# A nanobody interface on a BrnT family toxin

The site examined here, on a BrnT family toxin from Alphaproteobacteria, mixes aromatic and acidic side chains across strands, loops and a helix. The chemical problem for a binder is to cover nonpolar surface without stranding charged groups away from water. All structures and effects on binding are computational predictions, not measurements.

Target sequence: MAEWDREKNRSNQAKHGVAFEDFERFNWEFAACFDIQCVDGEEREVWIGPIDDTLHVAVLTMRDDIERLISLRRATSREVELWRREF

Starting nanobody (VHH): QVQLVESGGGVVQAGGSLRLSCAASGSIRRINEMAWYRQAPGNVRRLVAAIKKIERSANYEDSVRGRFTISRDNAENTVSLQMNSLKPEDTAIYYCNVETRTLFTGRESDSWGQGTQVTVSS

This is the structural model for those sequences.
Amino acid sequence: MAEWDREKNRSNQAKHGVAFEDFERFNWEFAACFDIQCVDGEEREVWIGPIDDTLHVAVLTMRDDIERLISLRRATSREVELWRREF
Amino acid sequence: QVQLVESGGGVVQAGGSLRLSCAASGSIRRINEMAWYRQAPGNVRRLVAAIKKIERSANYEDSVRGRFTISRDNAENTVSLQMNSLKPEDTAIYYCNVETRTLFTGRESDSWGQGTQVTVSS
Repeated sequence: MAEWDREKNRSNQAKHGVAFEDFERFNWEFAACFDIQCVDGEEREVWIGPIDDTLHVAVLTMRDDIERLISLRRATSREVELWRREF
Repeated sequence: QVQLVESGGGVVQAGGSLRLSCAASGSIRRINEMAWYRQAPGNVRRLVAAIKKIERSANYEDSVRGRFTISRDNAENTVSLQMNSLKPEDTAIYYCNVETRTLFTGRESDSWGQGTQVTVSS
């Protein structure tokens, strides 16, 4: 399971209204990777998938073989449409 | 990256069966397609069978259709190739292959196993 920084969770809630704890219900069976980014030499994967009945976008990085959650937000309408082409 | 561990190759008489197995580990969530290829001496590596994650549709080379079955075990990220009614022409090194992709860029990379020898004697 992914880990996270407590302060990142607080800032994410302030910015997006979503707690990182919700990611524990992220449904990987219906998730797809949108993009892979490199930020300051660190690779980040951008995933879209459902939490309960609502699609979310999660940004993850790998540190010491542990996935870390960097950002979590609800998907936009455009992102939902792109996800539907795959599912 | 994705790491692949193959097993199940060997020597069998014509008409016999073998089951190849390939376990994937690492960045397995981005796997789009798992496949088996083979290379006979003096020939290029050619697709034998492939299976996609989402549609679970299988694709086969004509010469193996009806004799070989590719399957995927979702729980263990394992692809298998059941090979029945084997012929001497099936003799080759068999390679496991995994393709990853993203939604926008499509195919991203391939990973290959080390290969496992299959020898079918008359």

Residues are numbered sequentially along each chain, not by an antibody scheme. All substitutions are in the binder, and each mutant is made from and compared with the reference, the best design so far. The first reference is the starting nanobody, which the model cannot place confidently on the target.

## CDR3 and the target strand

In the I28→T + T102→I mutant, the predicted interaction with the target is essentially preserved. These substitutions in CDR1 and CDR3 leave the placement uncertain, so there are no reliable contacts to interpret, and neither is kept.

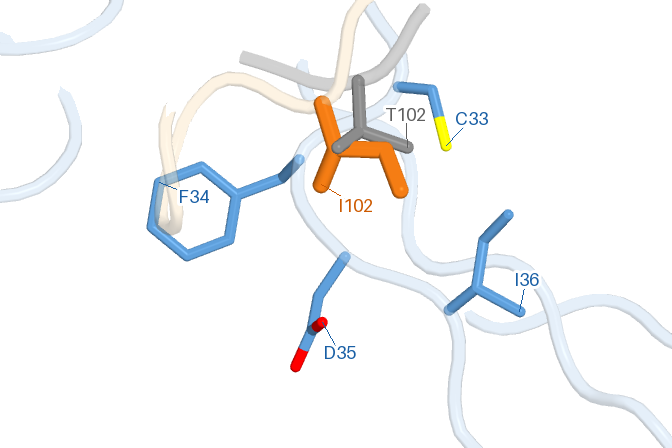
T102→I beside target C33, F34, D35 and I36, with the old side chain gray, the new one orange and target residues blue. Each close-up shows one of several predicted models, with close polar atoms joined by dashes; the description keeps to bonds found in a majority of the models.

By the model's reckoning, T102→V gives about as good a binder as the reference. Valine replaces the threonine hydroxyl with a methyl group and rests against target D35 and I36, but this brings no clear gain, and the reference stands.

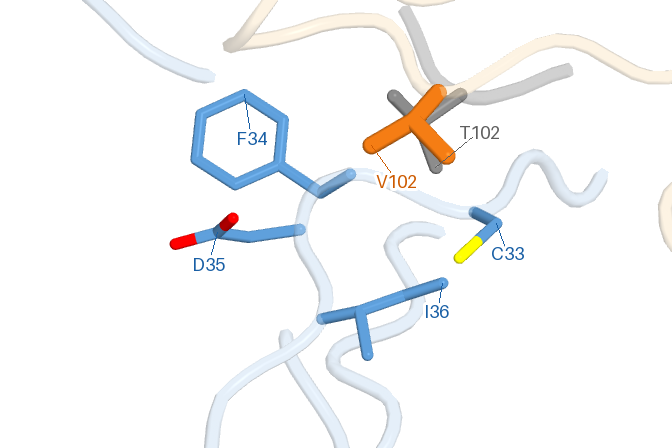
T102→V with target C33, F34, D35 and I36.

For L103→I, also in CDR3, the computed verdict is favorable. The binder now has a defined position, with I103 against target A32, F34 and E86 and its backbone hydrogen-bonded to that of target C33 and F34. Isoleucine is β-branched and favors extended conformations, which may help the loop pair with this strand. The mutant becomes the reference.

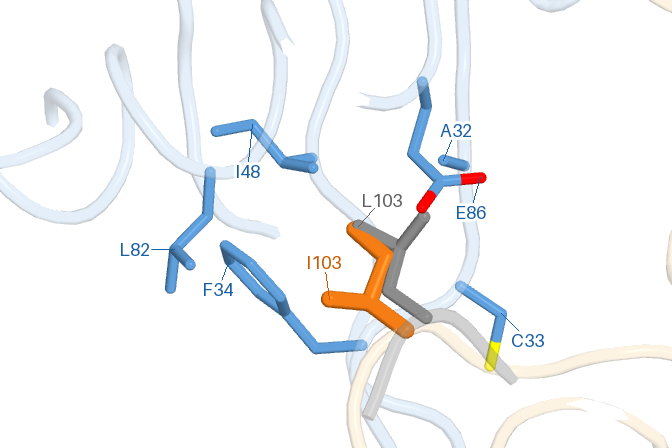
L103→I with target A32, C33, F34, I48, L82 and E86.

## The loops around the target's C-terminus

In the R29→G + R101→Y mutant, the modelled interaction is greatly weakened, and no reliable placement remains. In the reference, R29 of CDR1 lies against target W28 and W47 and forms a salt bridge with target E67, while R101 of CDR3 forms one with target E86. Neither replacement is positively charged, a plausible cause, although their shares cannot be separated.

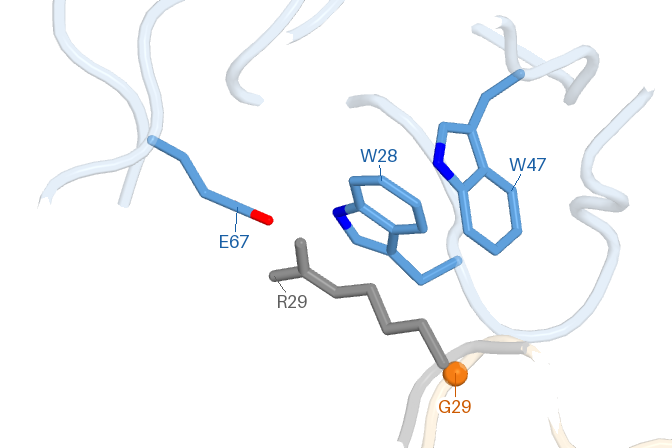
R29→G laid onto the earlier design's pose, with target W28, W47 and E67.

The model rates E55→S + F104→M a stronger binder than the reference. In CDR2, E55 had no steady partner, whereas S55 makes a backbone hydrogen bond with the target's terminal F87. M104 keeps the phenylalanine's backbone bond to target F34 and its contacts with F34 and D35, but loses target L82. Binder N32 and K52 also settle against F87, and K53 bonds to the backbone of target W28, while I103 leaves target A32.

Removing a negative charge may ease the approach to this acidic region, though neither substitution is tested alone. Both are carried forward.

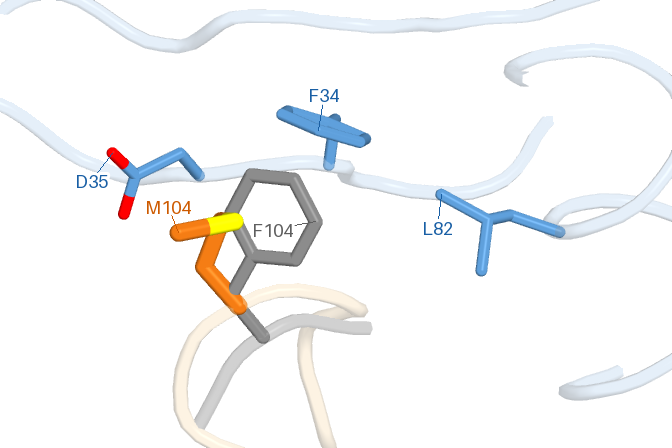
F104→M with target F34, D35 and L82.

For N32→K + K53→Y, the predicted verdict is strongly unfavorable, and the placement becomes uncertain again. Binder N32 had touched target F87, and K53 had hydrogen-bonded to the backbone of target W28 and A31. Tyrosine may be unable to stand in for that flexible amine, or lysine may fit poorly beside F87.

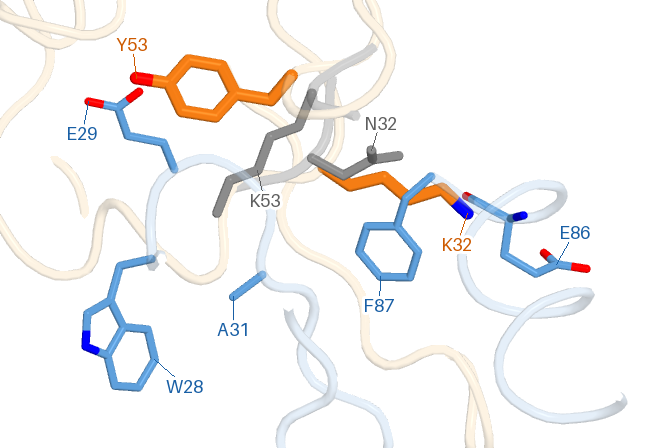
K53→Y and N32→K laid onto the earlier design's pose, with target W28, E29, A31, E86 and F87.

With E108→N in CDR3, the computed interaction is weakened. The glutamate only grazes target I36 and the asparagine has no steady partner, so local contacts do not explain the result. Farther away, binder N32 and K52 lose target F87 and K53 loses its bond to target W28, while I103 regains target A32.

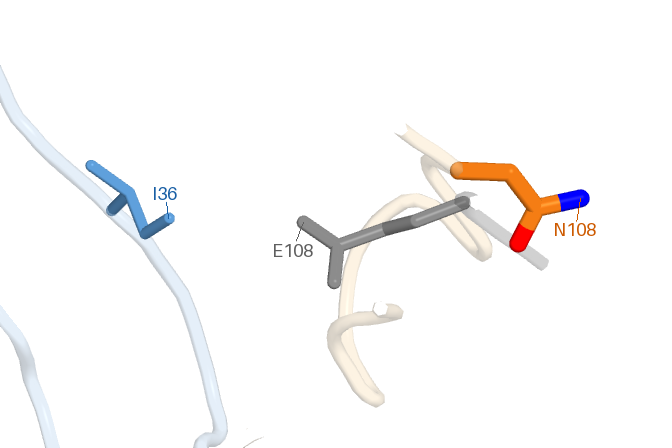
E108→N with target I36.

By the model's reckoning, N32→R + S55→G is a weaker binder than the reference. Binder R32 trades contact with target F87 for a salt bridge with target E86, and G55 lacks the serine's backbone bond to F87. Binder K52, K53 and I54 also lose contacts with target F87, W28 and W83, respectively. The new ion pair apparently cannot make up for a looser CDR2.

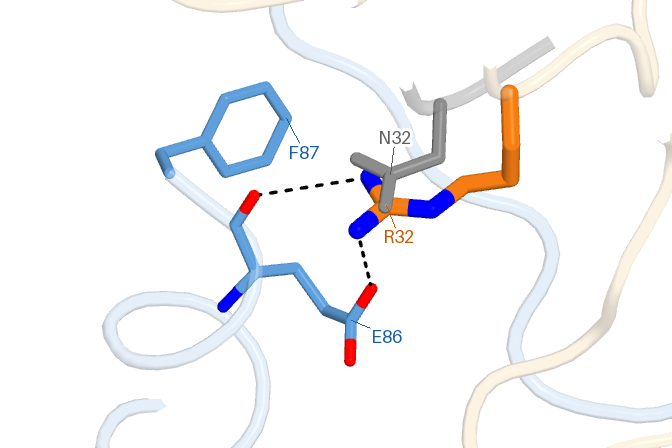
N32→R with target E86 and F87.

For K53→N + T105→N, the computed verdict is unfavorable. N105 hydrogen-bonds to target D35, which the threonine only brushed, but the shorter N53 does not keep the lysine's bonds to the backbone of target W28 and A31. Binder N32 and K52 leave target F87, and I54 leaves target F30. Again, a local gain accompanies wider losses in CDR2.

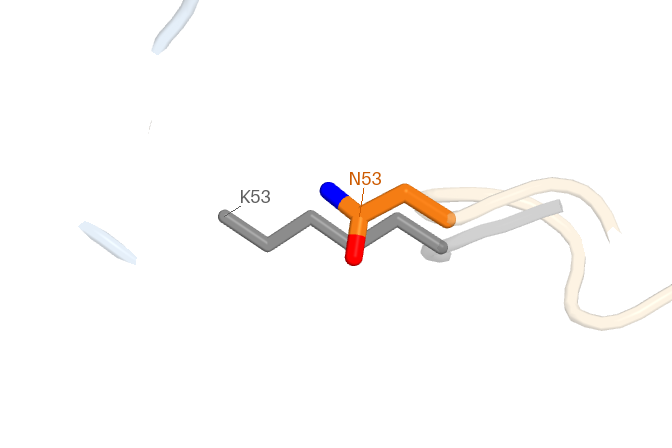
K53→N with the old binder laid onto the new pose and no target residue close enough to draw.

In the R56→E + R101→K mutant, the predicted interaction is weakened. R56 of CDR2 had only marginal contact with target F30, and E56 has no steady partner. K101 preserves the salt bridge to target E86 but loses the arginine's contact with target F87, as do binder N32 and K52. A flat guanidinium may suit that ring better than an amine does, though the added negative charge at 56 could equally be responsible.

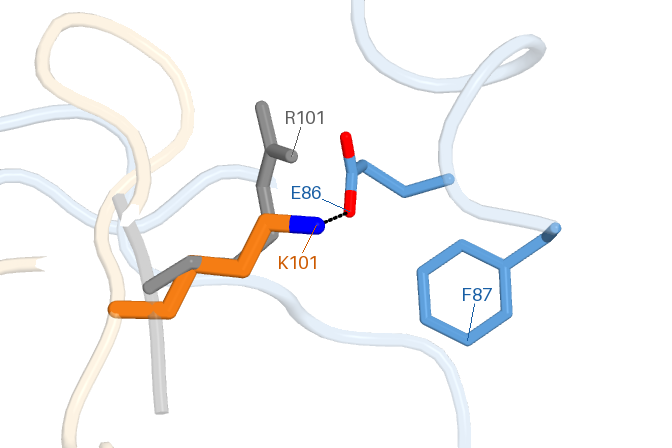
R101→K with target E86 and F87.

## CDR1 and CDR3 against the target's sheet

The model judges R29→M + N32→W a far weaker binder than the reference and cannot place it confidently. Methionine could offer nonpolar contact to target W28 and W47 but cannot replace the salt bridge to target E67, and tryptophan may crowd target F87. Every replacement of binder N32 is larger and belongs to a poorer mutant, but always alongside another substitution.

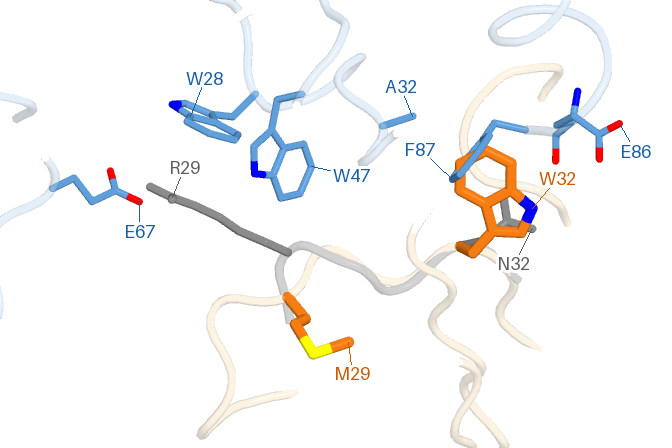
R29→M and N32→W laid onto the earlier design's pose, with target W28, A32, W47, E67, E86 and F87.

For T102→V, now made in the current reference, the predicted verdict is favorable. Threonine already touches target C33 and I36, and valine keeps both and adds target D35. A nonpolar side chain of the same shape plausibly suits this spot, and its earlier neutrality suggests that the benefit depends on a loop already seated on the strand. This mutant becomes the reference.

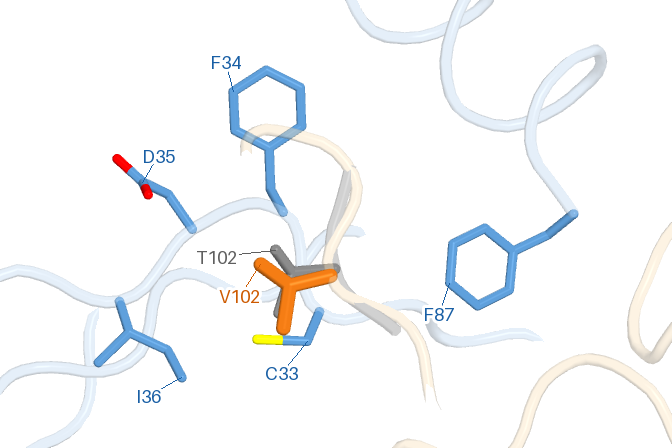
T102→V with target C33, F34, D35, I36 and F87.

With R30→E in CDR1, the modelled interaction is greatly weakened. The arginine lies against target C33, I36 and W47 and forms a salt bridge with target E45. Glutamate retains only the W47 contact and puts a negative charge beside E45. Because this substitution stands alone, it shows that the position matters, probably through both charge and reach.

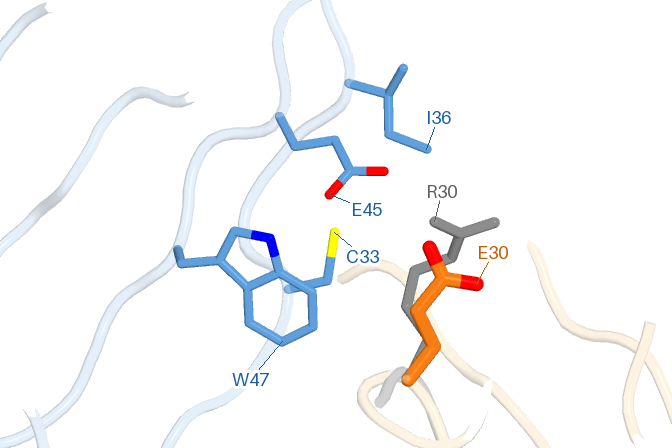
R30→E with target C33, I36, E45 and W47.

## Between the target's strand and helix

By the model's reckoning, R56→M + I103→L is a stronger binder than the reference. M56 has no steady partner and gives up a salt bridge that R56 had by now formed with target E29. L103 matches isoleucine, bonding to the backbone of target C33 and F34 and nestling among target F34, L82, E86 and F87. Binder R101 gains a hydrogen bond to the backbone of E86, while M104 loses its packing against F34.

These contacts do not clearly explain the gain, but β-branching at 103 is evidently unnecessary in this background. Both substitutions are kept, restoring the original leucine.

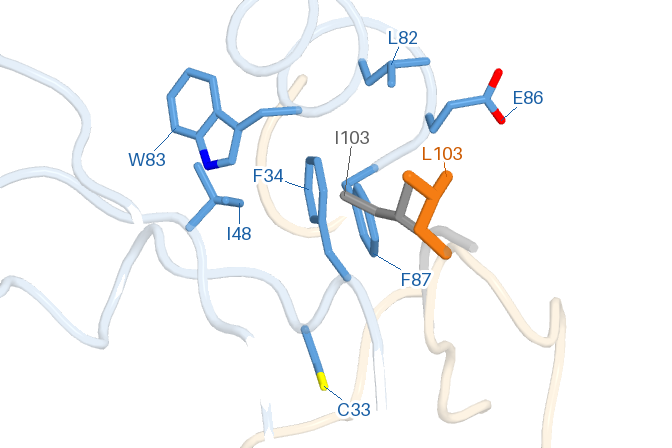
I103→L with target C33, F34, I48, L82, W83, E86 and F87.

For L103→N, the computed verdict is strongly unfavorable. Asparagine loses the leucine's backbone bonds and packing partners and touches only target D35. The loop appears to slip: V102 bonds to the backbone of target I36, M104 moves against target F34 and L82, and R101 loses its hold on target E86. An amide of about leucine's size seems poorly suited to this largely nonpolar pocket.

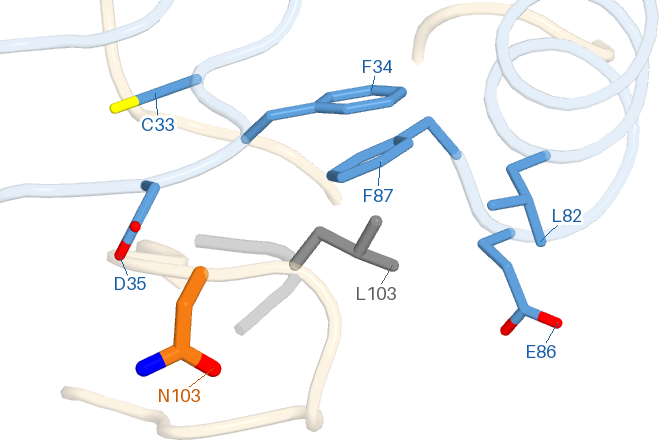
L103→N with target C33, F34, D35, L82, E86 and F87.

In the I54→V + L103→M mutant, the predicted interaction is greatly weakened. Binder I54 had spanned target F30, W83 and F87 and bonded to the F87 backbone, whereas the shorter valine only rests against F87. M103 keeps much of the leucine's packing and adds target A32 and C33, but loses F87 and the backbone bond to target F34. Binder N32 and K52 also leave F87. Either substitution could be responsible, and neither is kept.

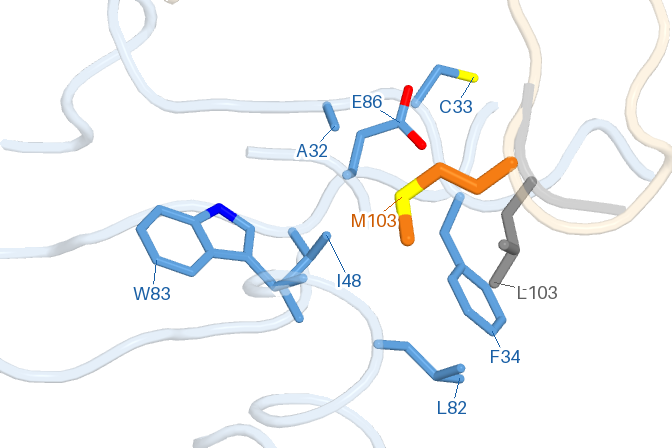
L103→M with target A32, C33, F34, I48, L82, W83 and E86.

## The assembled interface

The best design overall carries E55→S + R56→M + T102→V + F104→M. Its interface is modelled with confidence, and it is predicted to bind far better than the starting nanobody.

Final sequence: QVQLVESGGGVVQAGGSLRLSCAASGSIRRINEMAWYRQAPGNVRRLVAAIKKISMSANYEDSVRGRFTISRDNAENTVSLQMNSLKPEDTAIYYCNVETRVLMTGRESDSWGQGTQVTVSS

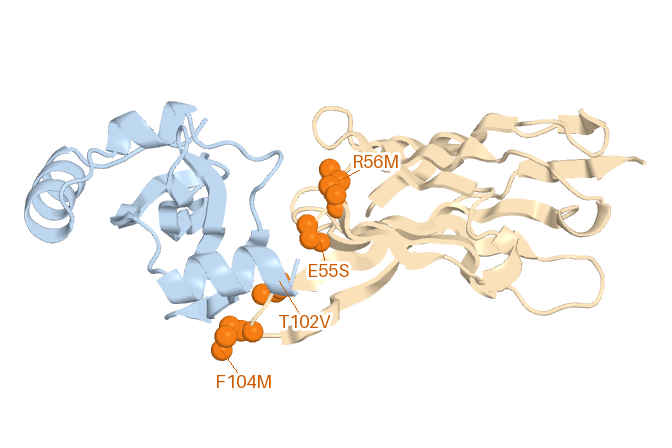
The final complex, with the target pale blue, the binder pale orange and side chains that differ from the start as orange spheres.

## What this target wants from a binder

The predictions favor a CDR3 whose backbone at 103 and 104 pairs with target C33 and F34. They favor valine at binder position 102, and leucine or isoleucine at 103 to fill the pocket formed by target F34, L82, E86 and F87. Around this core, they favor arginines at binder positions 29, 30 and 101, which pair with target E67, E45 and E86, respectively, while lying against aromatic rings.

In CDR2, the preferred arrangement has I54 among target F30, W83 and F87, and K53 reaching the backbone of target W28 and A31. Binder N32 and K52 flank F87, and framework residues N74 and A75 meet target E29.

The clearest things to avoid are a negative charge at binder position 30 and a polar amide at 103, and E108 is also better left in place. Paired substitutions argue less directly against enlarging N32, shortening I54, or replacing R29, K53 or R101. A new salt bridge or hydrogen bond is not favored when it comes with a loss of the contacts around target F87.